Engineer: A phenylalanine on one helix of the target, flanked by methionines, stands out at this site. The target is an SCP2 domain-containing protein from Gammaproteobacteria, and the design is a 63-residue minibinder.

The target sequence is MLTQFLADKSAEMAPHFQPAFLQRPQTNFQFIFDSGDPFYLEVDGASFKFTPGEIEQPTITLYIKDHATCWNLLDGSLDGMNAFMDGSYRADGNIVLSQLILYLFRSLEPVLNYEIQD

The starting binder is HLFLLFSELSPKHQDIVKELFTKVKEAAKIYGETGSKELVAKLLSDIFNSPKAIEALAVFDNN

This is the structural model for those sequences.
Amino acid sequence: MLTQFLADKSAEMAPHFQPAFLQRPQTNFQFIFDSGDPFYLEVDGASFKFTPGEIEQPTITLYIKDHATCWNLLDGSLDGMNAFMDGSYRADGNIVLSQLILYLFRSLEPVLNYEIQD
Amino acid sequence: HLFLLFSELSPKHQDIVKELFTKVKEAAKIYGETGSKELVAKLLSDIFNSPKAIEALAVFDNN
């Protein structure tokens, strides 16, 4: 059931949430799939929520092949630039914003236990 | 048109999109290296407000 699947995915992704990549106080991402039921993401600087269905007037809409492709984009296992260039997903709205979402839930792979310096 | 495939863009706009996406990737790398939320916010703001990002938005935004 999509509701339970989204709840499980949200729990898996929560430790990796990186709101530093947001340029807005609130952003609503609609996901539409060639195969699979739609869902949307509501996100702000403190929290996020995945919900089945379609939201009215999303900030941006992403058209993606399937759910698996969406999760691979969000976790970084599928490169967003290559996926856009080969047509694996499309965006209706701010194309730069479509890239920022791809970093919201990625692990900090370049940080090898270094402390923040300044 | 509501949105365009990358292949439907002019060569100029293809280059702009690749440059913008590369800059976002570089900002993410810098964030991973430094952990500085302040630095990454500045880098992204500069990208998002750049003349090239404004031109790219105009190409994709026809609503």

Analyst: That residue is the target's Phe84, and the binder covers it and its surroundings with an N-terminal loop and three helices. Every structure and every effect on binding here comes from computation, not measurement.

Engineer: Quick check on glutamate in place of the binder's Phe3: gain, loss, or wash?

Analyst: A predicted wash. In the binder's loop, Phe3 rests against the target's Tyr63, Arg90 and Asp92. Glutamate holds no lasting contact, so the aromatic ring apparently adds little.

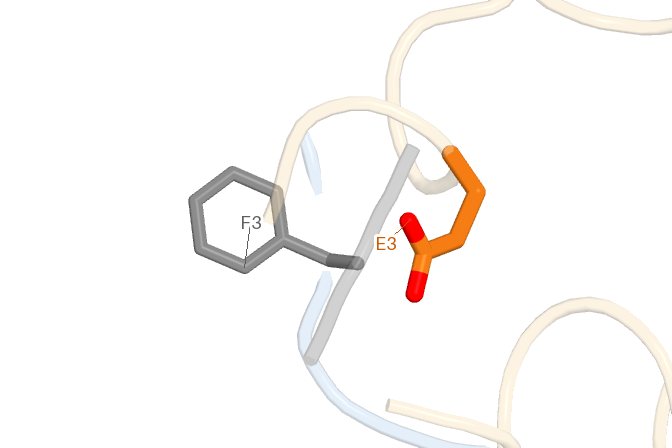
Glutamate (orange) in place of Phe3 (gray), with the old binder overlaid on the new pose and no target residue, otherwise blue, near enough to draw. Dashes in these pictures mark polar contacts in a single prediction; the description keeps to bonds found in a majority of the models.

Engineer: Should methionines in place of Phe3 and Leu5 enhance or reduce affinity?

Analyst: Neither is expected. Met3 trades the target's Arg90 for Ala91, while Met5 keeps leucine's contact with Arg90 and adds Gly87. These flexible chains seem only to redistribute the packing.

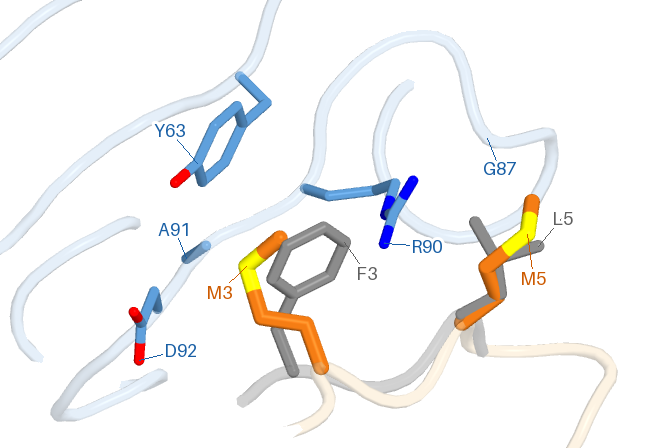
Methionines in place of Phe3 and Leu5, by target Tyr63, Gly87, Arg90, Ala91 and Asp92.

Engineer: Is proline in place of Phe3 bad news for binding?

Analyst: No, it's a large predicted gain, and becomes the baseline. Proline keeps phenylalanine's target partners, adds Ala91 and forms a backbone hydrogen bond to Arg90. The binder's Leu2 also settles against Tyr63 and Arg90. Proline restricts the backbone, which may hold the loop in a shape suited to the target's strands.

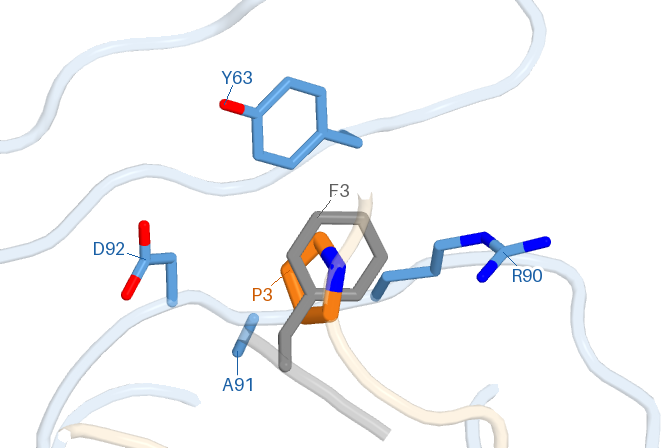
Proline in place of Phe3, by target Tyr63, Arg90, Ala91 and Asp92.

Engineer: Leucine in place of Val40, with isoleucine in place of Leu44: gain, loss, or wash?

Analyst: A computed gain, and both carry forward. On the second helix, Leu40 reaches the target's Ala20 as well as its Phe21, while Ile44 keeps target Phe21, Gln23 and Leu100. The pair may fit this largely nonpolar patch better, but neither earns the credit alone.

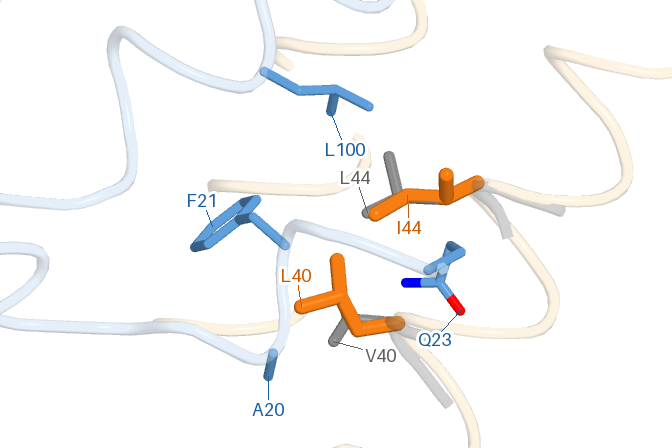
Leucine and isoleucine in place of Val40 and Leu44, by target Ala20, Phe21, Gln23 and Leu100.

Engineer: Is tyrosine in place of Leu5 expected to enhance or reduce affinity?

Analyst: Expected to do neither. Both side chains lie against the target's Gly87 and Arg90, so the ring finds no new partner.

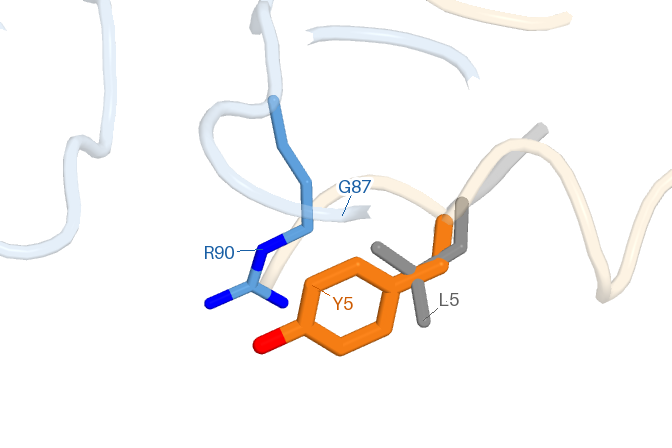
Tyrosine in place of Leu5, by target Gly87 and Arg90.

Engineer: Is phenylalanine in place of Leu40 bad news?

Analyst: Neither good nor bad, as modelled. It covers the same target Ala20 and Phe21, while the binder's Ile44 loses touch with the latter. Leucine seems bulky enough already.

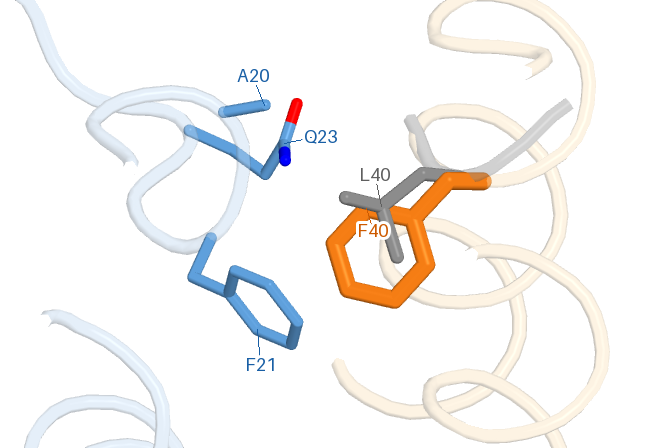
Phenylalanine in place of Leu40, by target Ala20, Phe21 and Gln23.

Engineer: Quick check on glutamine in place of Leu57: gain, loss, or wash?

Analyst: A predicted gain, and this variant is the new baseline. On the third helix, leucine simply leans on the target's Asn94. Glutamine keeps that contact and hydrogen-bonds to the target backbone at Gly93 and Ile95. Its amide can satisfy polar groups that leucine cannot, which probably outweighs losses elsewhere, including binder Phe60's backbone hydrogen bond with Gly93.

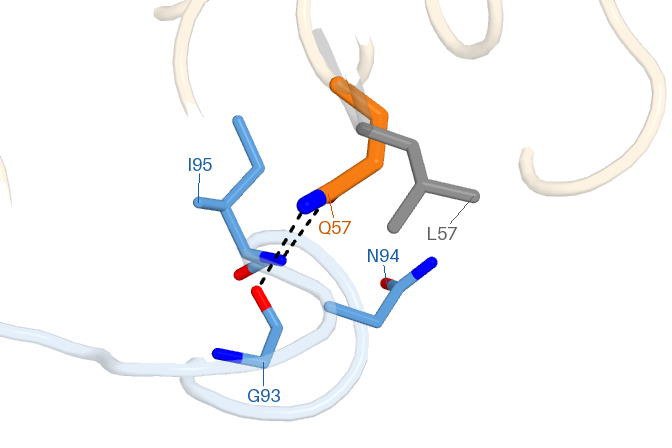
Glutamine in place of Leu57, by target Gly93, Asn94 and Ile95.

Engineer: Should leucine in place of Lys37 raise or lower affinity?

Analyst: Neither, by prediction. The lysine, on the second helix, sits against the target's Ala20, which leucine only grazes. That contact appears dispensable.

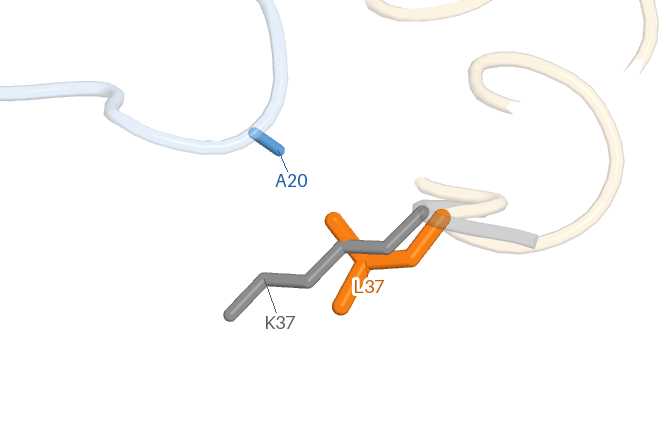
Leucine in place of Lys37, by target Ala20.

Engineer: Is lysine in place of Gly32 bad news for binding?

Analyst: No, predicted binding is about the same. This first-helix glycine has no stable partner, and lysine merely brushes the target's Leu108.

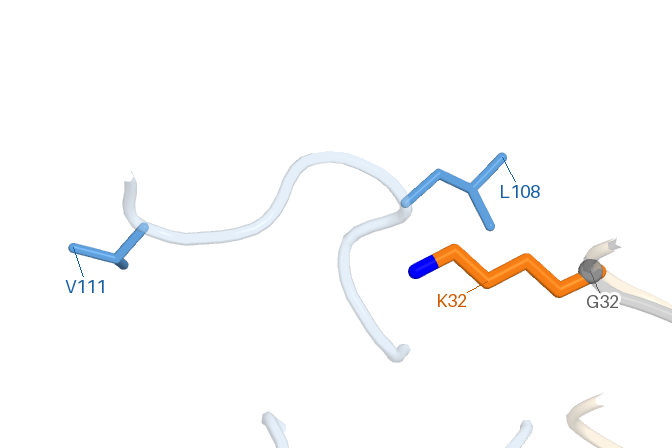
Lysine in place of Gly32, with target Leu108 and Val111.

Engineer: Alanine in place of Leu40: gain, loss, or wash?

Analyst: A computed loss. Alanine still meets the target's Phe21, but both it and the binder's Lys37 lose target Ala20. A methyl group probably fills too little of this space, and leucine stays.

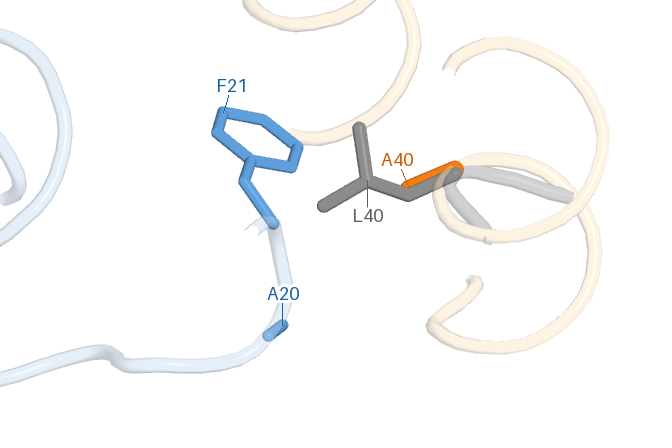
Alanine in place of Leu40, by target Ala20 and Phe21.

Engineer: Is valine in place of Leu5 likely to enhance or reduce affinity?

Analyst: Expected to do neither. The shorter chain lets go of the target's Gly87 and Arg90, and the binder's Pro3 loses its hydrogen bond to Arg90. Either these matter little, or new contacts from the binder's first helix compensate.

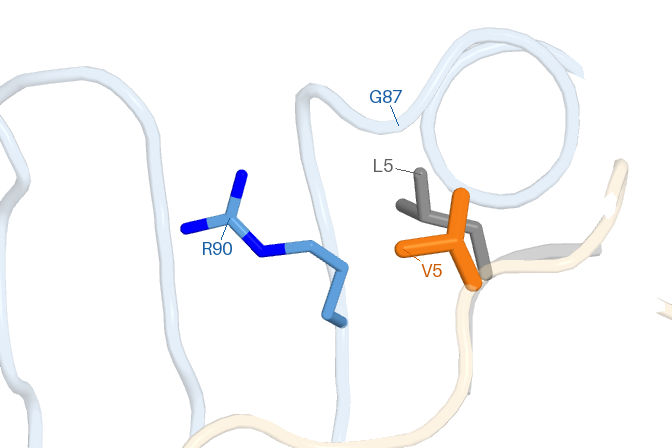
Valine in place of Leu5, with target Gly87 and Arg90.

Engineer: Is glutamate in place of Leu4 bad news?

Analyst: Yes, very bad news for predicted binding. This loop leucine only skims the target's Arg90, and glutamate makes no persistent contact, so the contacts don't explain a drop that large.

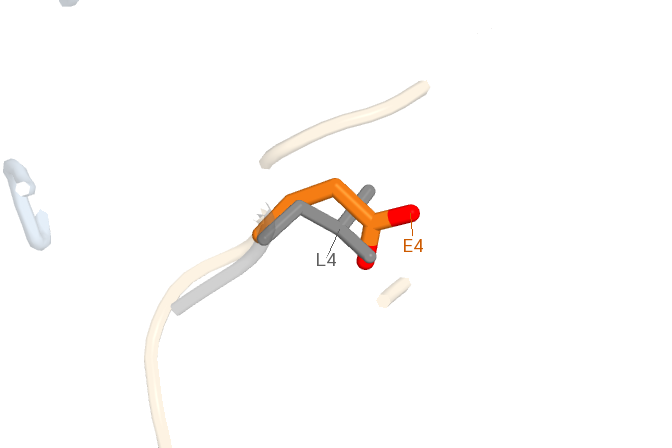
Glutamate in place of Leu4, with no target residue near enough to draw.

Engineer: Quick check on arginine in place of Glu33: gain, loss, or wash?

Analyst: A modelled wash. Neither residue engages the target from this first-helix position, which is presumably why reversing the charge is tolerated.

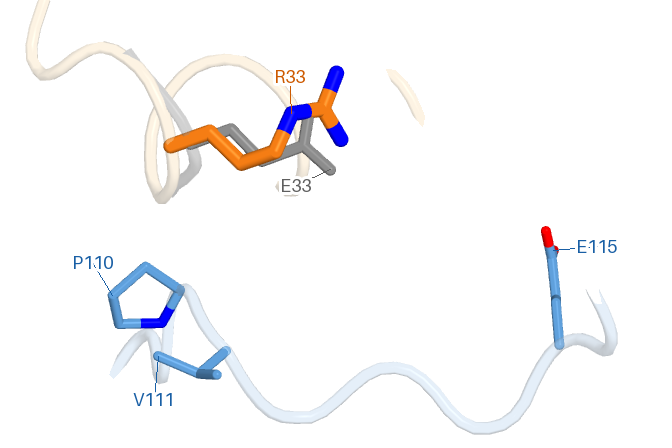
Arginine in place of Glu33, with target Pro110, Val111 and Glu115.

Engineer: Should glutamate in place of Phe6, with alanine in place of the binder's Phe21, enhance or reduce affinity?

Analyst: They are expected to reduce it sharply. Phe6 covers the target's Phe84 and Met85, while the binder's Phe21, on the first helix, nestles among target Met81, Phe84, Ile95 and Gln99. Only the Gln99 contact survives, and the salt bridge from binder Lys25 to target Asp79 also goes. Uncovering this hydrophobic patch is the likely cause, though each mutation's share is unknown.

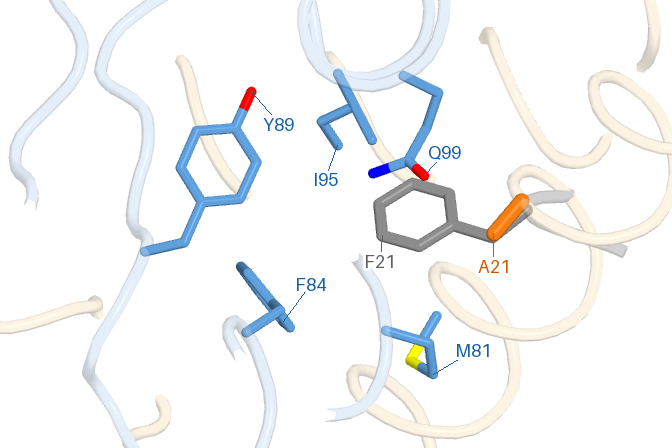
Alanine in place of binder Phe21, with target Met81, Phe84, Tyr89, Ile95 and Gln99.

Engineer: Is glutamate in place of Gly32 bad news?

Analyst: Neither good nor bad in the prediction. Like glycine, it has no regular contact with the target, so neither charge appears to offer anything here.

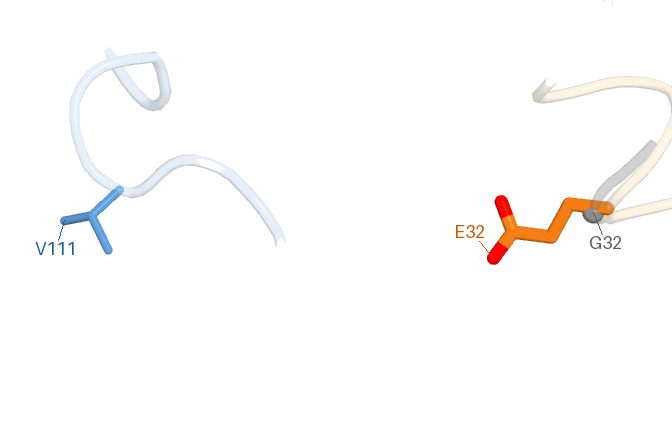
Glutamate in place of Gly32, with target Val111.

Engineer: Alanine in place of Pro3, with arginine in place of Glu33: gain, loss, or wash?

Analyst: A predicted loss. Arg33 still has no partner and is neutral alone, which points to alanine. Ala3 keeps the backbone hydrogen bond to target Arg90 but loses Ala91, and the binder's Leu2 leaves target Tyr63. Since methionine reaches Ala91 without benefit, proline's advantage plausibly lies in shaping the loop more than in any single contact.

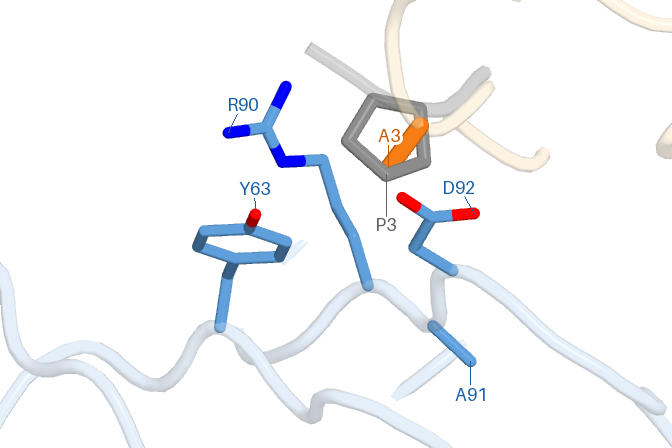
Alanine in place of Pro3, by target Tyr63, Arg90, Ala91 and Asp92.

Engineer: Should methionine in place of Ala28, with tyrosine in place of Leu40, raise or lower affinity?

Analyst: Neither is expected. On the first helix, Met28 meets the target's Phe21 and Tyr103, as alanine does. Tyr40 hydrogen-bonds to the backbone of that Phe21 and swaps target Ala20 for Gln23. The binder's Val24, Lys37 and Ile44 lose some packing, so the changes may cancel.

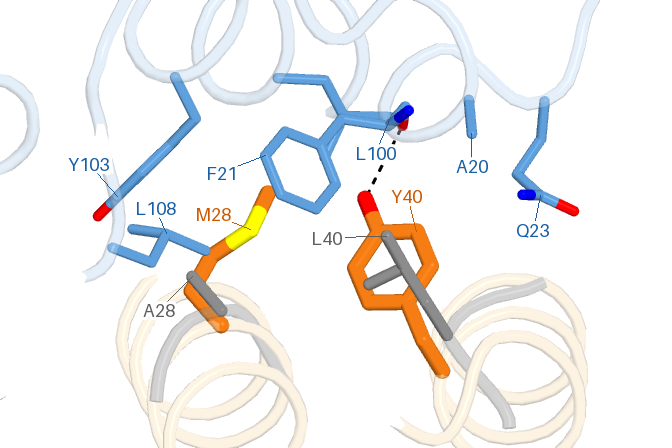
Methionine and tyrosine in place of Ala28 and Leu40, by target residues including Ala20, Phe21, Gln23 and Tyr103.

Engineer: Is valine in place of Phe60 bad news for binding?

Analyst: Yes, it is computed to weaken it. From the third helix, Phe60 spans the target's Phe84 and Ile95. Valine reaches only Ile95, and the binder's Phe21 loses its own contact there, suggesting that the large ring holds this cluster together.

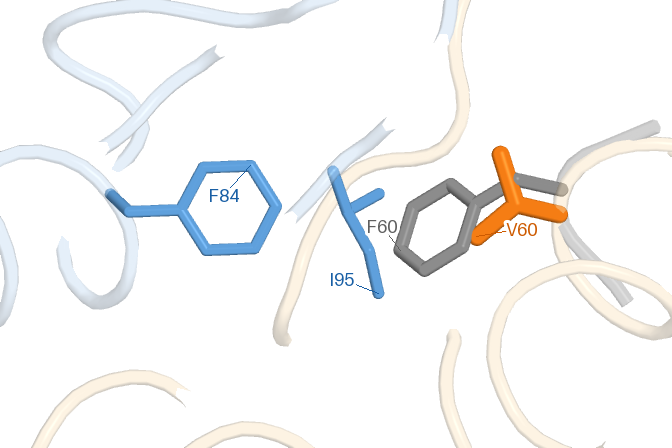
Valine in place of Phe60, with target Phe84 and Ile95.

Engineer: Glutamine in place of Phe48, with leucine in place of Phe60: gain, loss, or wash?

Analyst: A predicted loss. Phe48, on the second helix, lies across the target's Gln23, Asn94, Val96, Leu97 and Leu100. Glutamine hydrogen-bonds to Asn94 but otherwise keeps only Val96, while Leu60 holds target Ile95 and loses Phe84. The new bond apparently cannot repay the lost packing, though the two mutations' effects can't be separated.

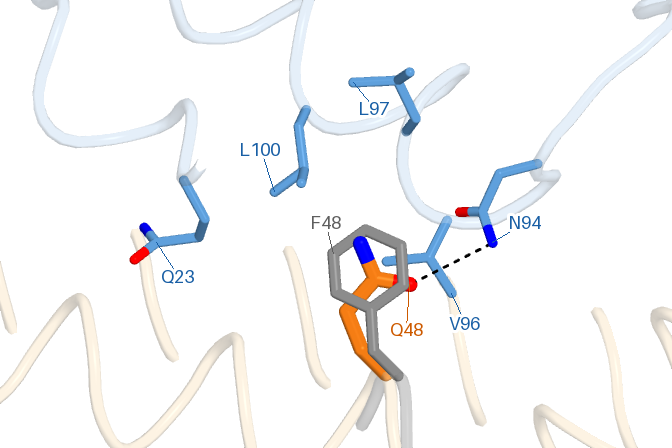
Glutamine in place of Phe48, with target Gln23, Asn94, Val96, Leu97 and Leu100.

Engineer: Which variant is best overall?

Analyst: The one combining Pro3, Leu40, Ile44 and Gln57. Its predicted binding is far better than the starting design's, and its interface is modelled with confidence.

Its sequence is HLPLLFSELSPKHQDIVKELFTKVKEAAKIYGETGSKELLAKLISDIFNSPKAIEAQAVFDNN

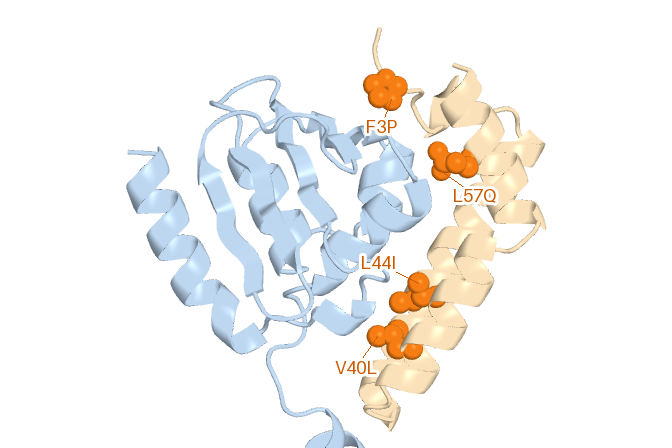
The final complex, with the target pale blue, the binder pale orange and side chains that differ from the start as orange spheres.

Engineer: So what does this target want from a binder?

Analyst: The predictions favor large hydrophobic side chains around the target's Met81, Phe84, Met85 and Ile95, supplied by the binder's Phe6, Phe21 and Phe60, with Phe48 over neighboring target Val96, Leu97 and Leu100. Of these rings, only Phe60 is assessed alone. They also favor proline at binder position 3 beside the target's strands, glutamine at 57 to bond with the target backbone, and at least leucine's bulk at 40, alongside isoleucine at 44, over the target's Phe21.

Binder positions 5, 32, 33 and 37 tolerate the mutations tried but gain nothing from them. The predictions argue against alanine at 3 or 40, against exchanging those central phenylalanines for smaller or polar residues, and against glutamate in place of Leu4, even though that leucine hardly meets the target.